Biochemist: The target is an NADH pyrophosphatase from the Parcubacteria group, possibly just one domain, and the starting design is a 93-residue minibinder.

Target: MNKDIRVAVLIEKDGKFLLGQEATKIIYGLWNWQQGKVEEGESIEVAALREVKEETGLDVELIRKLTVLDNPFLGTKETHVFLGKIIGGELNYSTEEILDLQWFTKEQILEMRENLTGPWLLEILDSLQ

Starting binder: EEEDEGFDEETAEAFDKFLKEVKEKAEENTDEEEFVELIEGYLSKLSEEEIEFILREVRRKIERTKDSNVLQMLYYIRAMLKNALRERREEEQ

Co-folded model of the target and the binder:
Amino acid sequence: MNKDIRVAVLIEKDGKFLLGQEATKIIYGLWNWQQGKVEEGESIEVAALREVKEETGLDVELIRKLTVLDNPFLGTKETHVFLGKIIGGELNYSTEEILDLQWFTKEQILEMRENLTGPWLLEILDSLQ
Amino acid sequence: EEEDEGFDEETAEAFDKFLKEVKEKAEENTDEEEFVELIEGYLSKLSEEEIEFILREVRRKIERTKDSNVLQMLYYIRAMLKNALRERREEEQ
Repeated sequence: MNKDIRVAVLIEKDGKFLLGQEATKIIYGLWNWQQGKVEEGESIEVAALREVKEETGLDVELIRKLTVLDNPFLGTKETHVFLGKIIGGELNYSTEEILDLQWFTKEQILEMRENLTGPWLLEILDSLQ
Repeated sequence: EEEDEGFDEETAEAFDKFLKEVKEKAEENTDEEEFVELIEGYLSKLSEEEIEFILREVRRKIERTKDSNVLQMLYYIRAMLKNALRERREEEQ
């Protein structure tokens, strides 16, 4: 039940956003924000910080919650989306889940829409203006 | 030819029917593995030309669809179609 909830963190630095290139089967090679499932007994904010640390090695401050997506798909019911800023850590990621990490401007992300895992990142970026 | 034009209409109708099935399965808490198997099973019966046609149809649907949950499904299907084309073209080399 609580495993139906996911978190996502949009990490911003100097007008760019951090995306990870997915290593997982169906979406292999496509780009996505940092995200994952909330674990049993874990708060949503703790899950967000944990997923960022696991996927990127970075420590972030959650600046604000951007939205809660009502996005039922393959066992997910909703996703809590945060804006994050780096406060520490060094880039370190496992190639089992993440092939690469890169910084993109909003304009670059819009131009790469065929290489994104889904529509949600674009919707969030549009709403920030 | 006429057969090619009839093929396009039959393929589009069959794909639309298949999309309804996929949408229902994705909403029924289908796990990713089952979803992948469903799509791969469908694609395995298609020619490269049919897959190219369907990819164009998916791209058009993505441009016209406002429901983000349907879009998420279409994004996954697009990824699988592109991968299937790449694999077939490599096998023909």

Where is the site?

Structural biologist: Mostly on target loops around Ile26, Phe73 and Glu114, plus the helix bearing Pro119 and Trp120. The binder meets them chiefly with helix 4. All structures and binding effects here are model predictions, so experiments might disagree.

Biochemist: Is p.Asn29His + p.Arg78Lys a predicted upgrade or downgrade for binding?

Structural biologist: A downgrade. Binder loop residue 29 loses its faint touch on target Gly75. In helix 4, Lys78 forms a salt bridge with target Glu114, where arginine packed. But binder Gln72 loses its hydrogen bond to the target's Thr117 backbone and binder Phe35 leaves target Ile26, which may outweigh that.

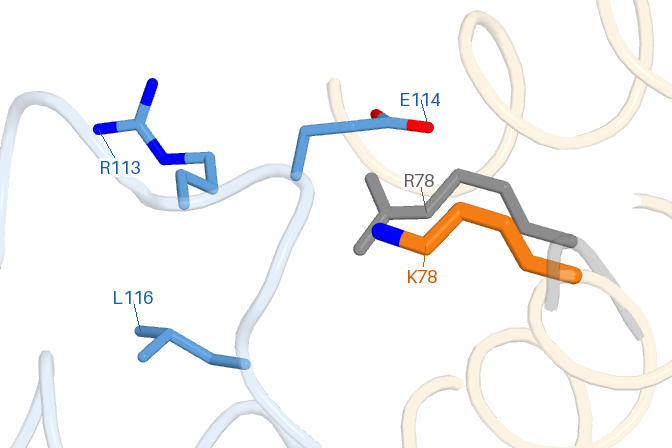
The p.Arg78Lys mutation near target Glu114, with the old side chain gray, the new one orange and target residues blue. The close-ups each come from a single predicted structure, whose polar contacts are dashed; some don't hold up in repeat predictions, and the text doesn't count them.

Biochemist: What happens to predicted binding with p.Asn29Arg + p.Arg59Met + p.Gln72Ala?

Structural biologist: It likely goes down. Arg29 rests against target Gly75, but uncharged Met59, in helix 3, cannot keep the salt bridge to target Glu114. Ala72 is too short to nestle against target Phe73 and cannot bond to the Thr117 backbone.

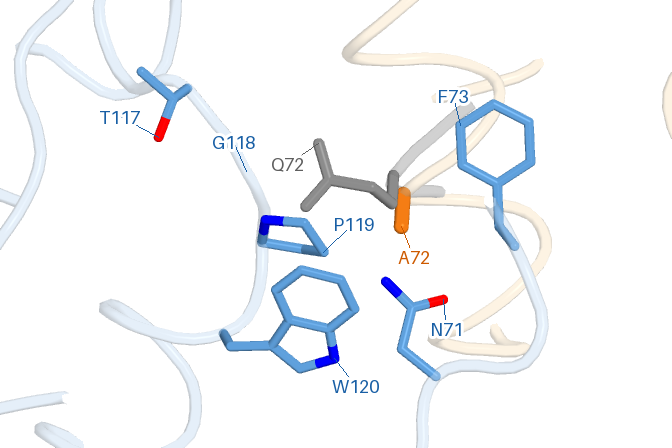
The p.Gln72Ala mutation near target Phe73, Thr117 and Trp120.

Biochemist: Tell me whether p.Met73Tyr + p.Arg78Ala should bind better or worse than the best design so far.

Structural biologist: Worse. Tyr73 lies against target Phe73 as methionine did, while Ala78 no longer reaches target Glu114. That lost contact is a plausible cause, though the mutations aren't separated.

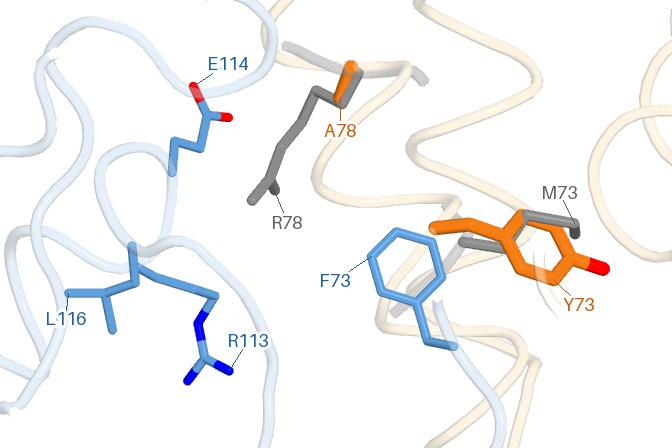
The p.Met73Tyr + p.Arg78Ala mutations near target Phe73 and Glu114.

Biochemist: Is p.Val36Met + p.Arg78Asp predicted to be better, worse or the same?

Structural biologist: Far worse. Val36, in helix 2, sat against target Lys25 and Ile26, and Arg78 against Glu114. Aspartate might repel that glutamate, but this design has no reliable bound arrangement, so its contacts are unknown.

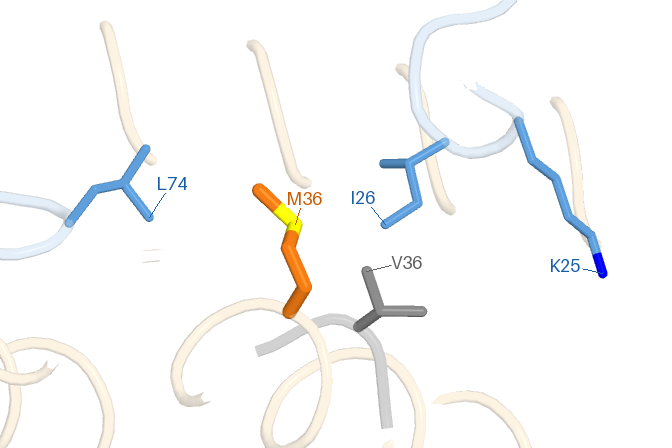
The p.Val36Met mutation near target Lys25 and Ile26.

Biochemist: Would p.Ser68Arg + p.Asn69Ser be a predicted upgrade or downgrade?

Structural biologist: An upgrade, and both are carried forward. Arg68 keeps serine's contact with target Trp120, and its long, positive side chain adds packing on Asn71 and a salt bridge to Glu123. Ser69 hydrogen-bonds to the backbone of target Pro72, which asparagine only leaned on. Binder Arg78 also gains a salt bridge to target Glu114.

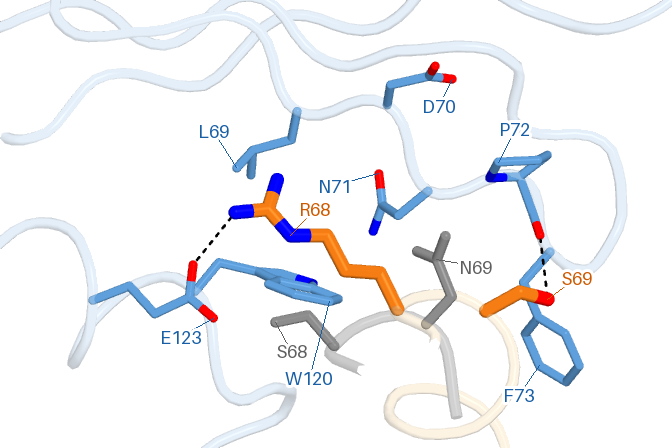
The p.Ser68Arg + p.Asn69Ser mutations near target Pro72, Trp120 and Glu123.

Biochemist: What does p.Arg59Lys + p.Leu71Arg do to modelled binding?

Structural biologist: It likely drops sharply. Lys59 still pairs with target Glu114, and Arg71 still touches target Pro119, though binder Arg78 loses its salt bridge. Those changes hardly explain so large a fall. Perhaps a charge sits poorly against the nonpolar proline ring.

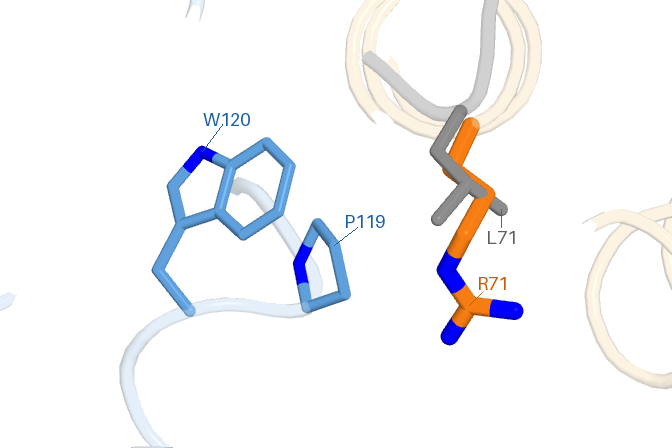
The p.Leu71Arg mutation near target Pro119 and Trp120.

Biochemist: Should p.Arg59Lys + p.Gln72Ile + p.Tyr75Met bind better or worse than the best design so far?

Structural biologist: Worse. This time Lys59 loses target Glu114, and binder Arg78's bridge goes too. Ile72 packs among target Pro72, Phe73, Pro119 and Trp120, but cannot make glutamine's hydrogen bonds to Thr117 and Trp120. Met75 covers target Gly118 and Pro119 as tyrosine did. The extra packing apparently doesn't repay the polar losses.

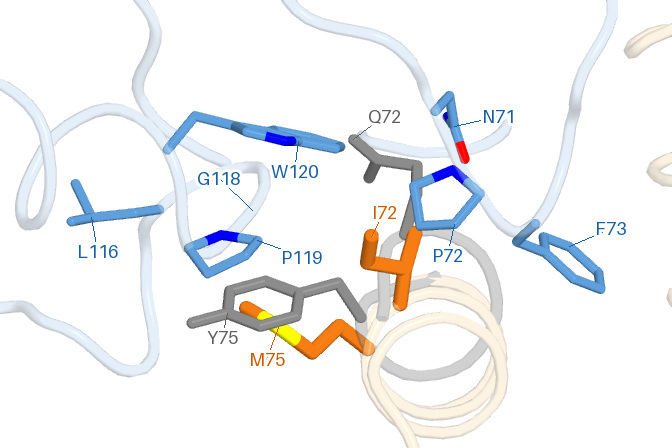
The p.Gln72Ile + p.Tyr75Met mutations near target Phe73, Pro119 and Trp120.

Biochemist: Is p.Ser69Arg + p.Tyr75Glu expected to bind better, worse or the same?

Structural biologist: Much worse. Arg69 lies against target Asn71 and Pro72 without serine's backbone bond. Glu75 keeps target Gly118 but loses Pro119, and a carboxylate is probably a poor substitute for a ring on that surface.

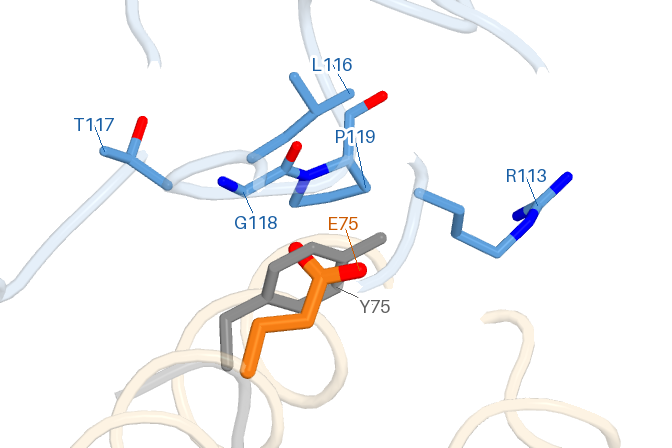
The p.Tyr75Glu mutation near target Gly118 and Pro119.

Biochemist: For predicted binding, is p.Val36Lys + p.Arg68Ser + p.Gln72Ile + p.Tyr76Glu an upgrade or a downgrade?

Structural biologist: A downgrade, and the binder shifts position. Lys36 leaves target Ile26, and Glu76 abandons the greasy patch of target Ile26, Ile27, Phe73 and Leu74, where charge seems ill suited. Ser68 has a hydrogen bond to target Glu123 in place of a salt bridge, and Ile72 again lacks glutamine's bonds.

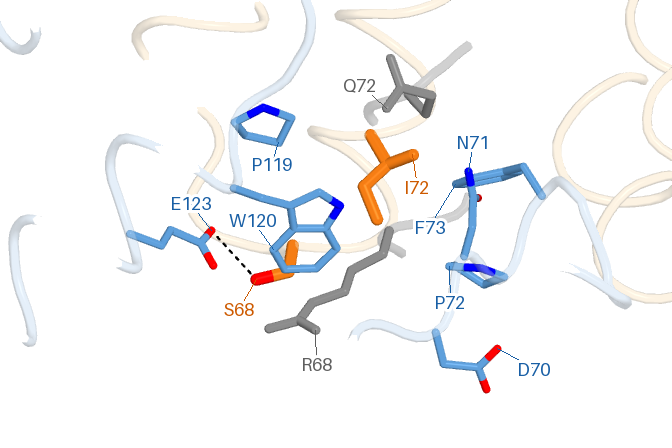
The p.Arg68Ser + p.Gln72Ile mutations near target Phe73, Trp120 and Glu123.

Biochemist: What happens to expected binding with p.Phe35Ala + p.Met73Pro + p.Lys82Asp?

Structural biologist: It likely falls steeply. Phe35, in helix 2, covered target Ile26, Phe73 and Leu74, whereas alanine only grazes Leu74. Pro73 still meets target Phe73 but may distort helix 4. Asp82 gives up lysine's salt bridge to target Glu114. Any of these could contribute.

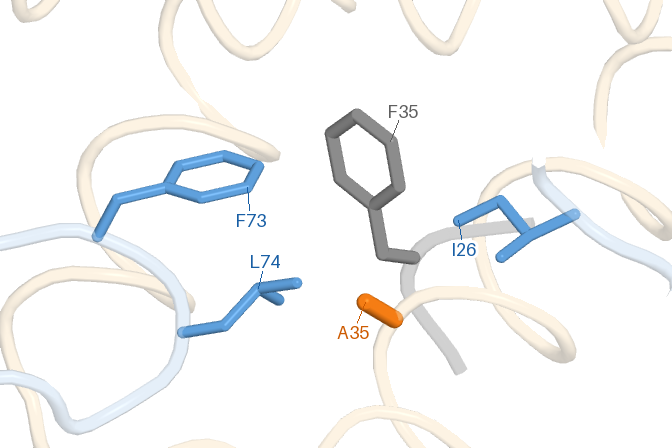
The p.Phe35Ala mutation near target Ile26, Phe73 and Leu74.

Biochemist: Tell me whether p.Gln72Lys + p.Met73Phe leaves predicted binding better or worse.

Structural biologist: Worse. Lys72 keeps the bond to the target's Thr117 backbone but loses the one to Trp120. The new phenylalanine contacts target Phe73, as methionine already did. Binder Tyr76 also slips off target Ile27, and binder Arg78 loses its bridge.

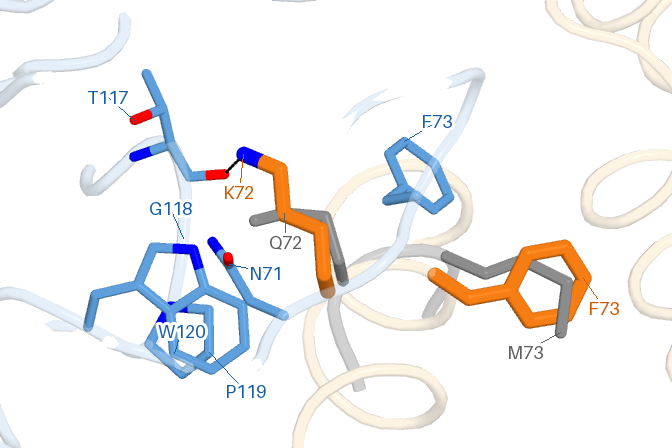
The p.Gln72Lys + p.Met73Phe mutations near target Phe73, Thr117 and Trp120.

Biochemist: Is p.Glu37Asp + p.Tyr75Trp + p.Lys82Arg predicted to be better, worse or the same as the best design so far?

Structural biologist: Better, so all three stay. Trp75 extends tyrosine's footprint on target Gly118 and Pro119 to Thr117 and Leu122, and its ring NH can donate the new hydrogen bond to the Leu116 backbone. Arg82 keeps the salt bridge to target Glu114 while adding bonds to that residue's backbone and to Asn115. Asp37, in helix 2, just brushes target Lys25. The credit can't be divided.

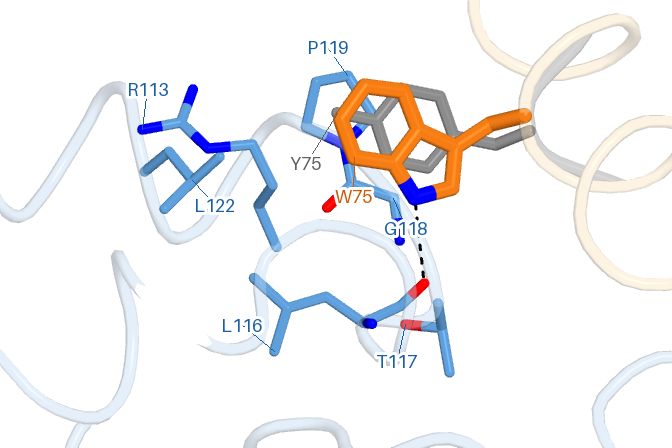
The p.Tyr75Trp mutation near target Leu116, Pro119 and Leu122.

Biochemist: Is p.Met80His an upgrade or a downgrade in the predictions?

Structural biologist: An upgrade, and it is kept. By now Met80, in helix 4, has no lasting target contact. Histidine packs against target Ile26 and hydrogen-bonds to its backbone. This mutation comes alone, so the gain is its own, probably because the ring offers both a flat surface and a donor.

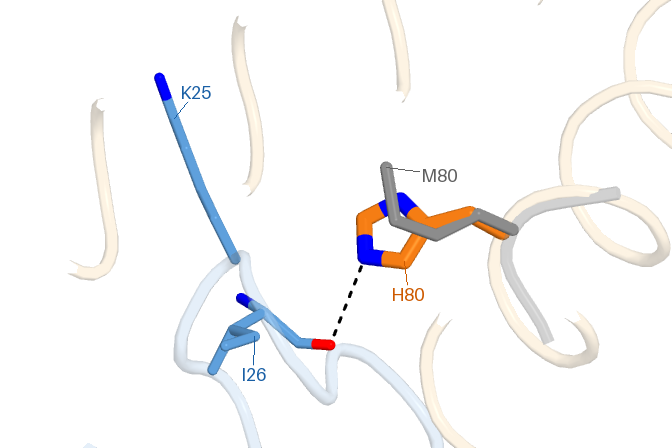
The p.Met80His mutation near target Lys25 and Ile26.

Biochemist: What happens to modelled binding with p.Glu1Asn + p.Thr30Ile + p.Glu34Gln + p.Tyr76Ile?

Structural biologist: It likely goes up, and all four are carried forward. Binder residues 1 and 34 make no steady contact before or after. Loop residue Ile30 only skims target Leu74, where threonine packed against Leu74 and Gly75. Ile76 keeps target Ile26 and Phe73 but loses Ile27. The contacts don't explain this gain.

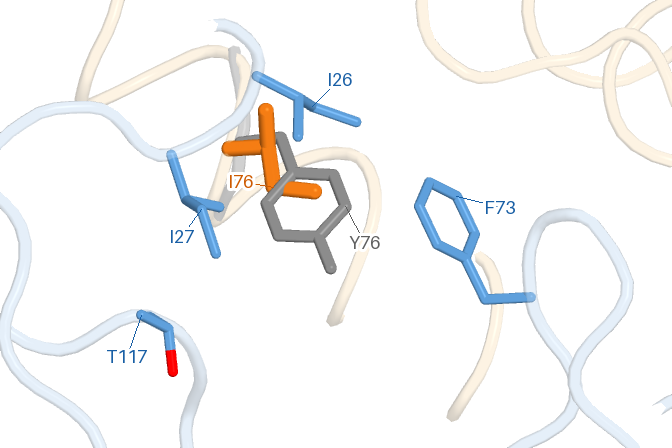
The p.Tyr76Ile mutation near target Ile26, Ile27 and Phe73.

Biochemist: Should p.Arg82Leu + p.Asn83Phe bind better or worse than the best design so far?

Structural biologist: Neither; predicted binding looks about equal, and the pair isn't kept. Leu82 touches target Glu114 without arginine's salt bridge or hydrogen bonds, and Phe83 loses asparagine's faint contact with target Tyr28. Arg82's polar bonds may matter less than they appear to.

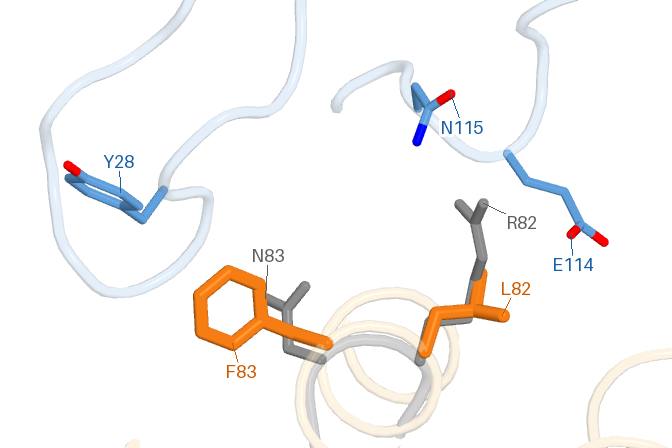
The p.Arg82Leu + p.Asn83Phe mutations near target Tyr28, Glu114 and Asn115.

Biochemist: Is p.Asn29Asp predicted to be better, worse or the same?

Structural biologist: About the same, so Asn29 stays. Both similarly shaped side chains rest against target Met1, and the added charge seems to matter little.

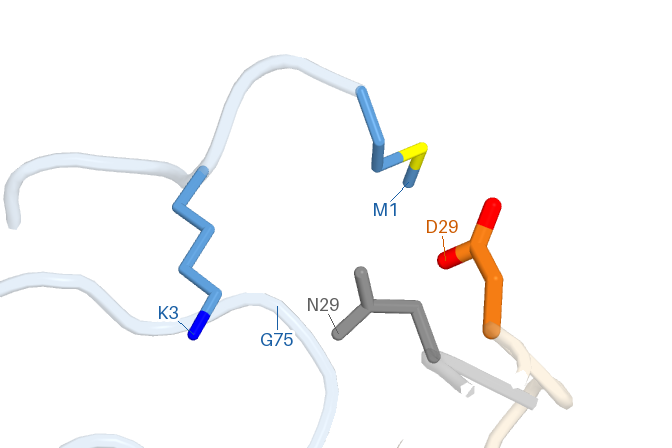
The p.Asn29Asp mutation near target Met1, Lys3 and Gly75.

Biochemist: Which design is best overall?

Structural biologist: The one carrying p.Glu1Asn + p.Thr30Ile + p.Glu34Gln + p.Glu37Asp + p.Ser68Arg + p.Asn69Ser + p.Tyr75Trp + p.Tyr76Ile + p.Met80His + p.Lys82Arg. It is predicted to bind far better than the start, with a confidently modelled interface.

Final binder: NEEDEGFDEETAEAFDKFLKEVKEKAEENIDEEQFVDLIEGYLSKLSEEEIEFILREVRRKIERTKDRSVLQMLWIIRAHLRNALRERREEEQ

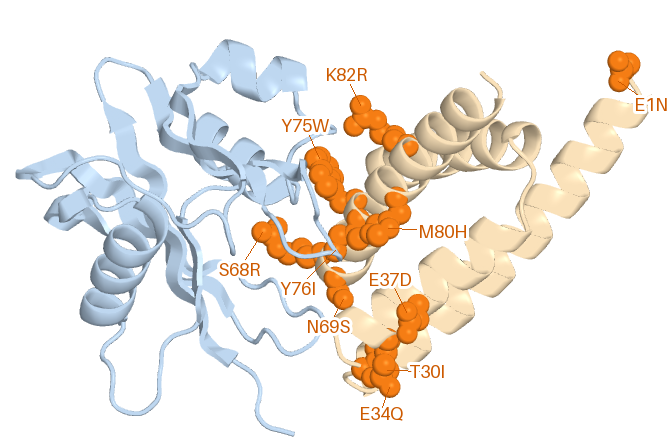
The final complex, with the target pale blue, the binder pale orange and side chains that differ from the start as orange spheres.

Biochemist: What does this target want from a binder?

Structural biologist: The predictions favor nonpolar cover for the target's Ile26 and Phe73 patch, from binder Phe35, Val36, Met73 and Ile76, and for its Pro119 surface, from Leu71 and Trp75. They favor hydrogen bonds to the target's backbone: Ser69 to Pro72, Gln72 to Thr117, Trp75 to Leu116 and His80 to Ile26. They also favor binder arginines facing target acids, with 59 and 78 at Glu114 and 68 at Glu123. Binder position 82 seems more tolerant.

They disfavor designs with acids at binder 78 or 82, charges at 36, 71, 75 or 76, alanine at 35, proline or aromatics at 73, or a replacement for Gln72. Most of these preferences are inferred from combined mutations, and only His80 shows a predicted gain on its own.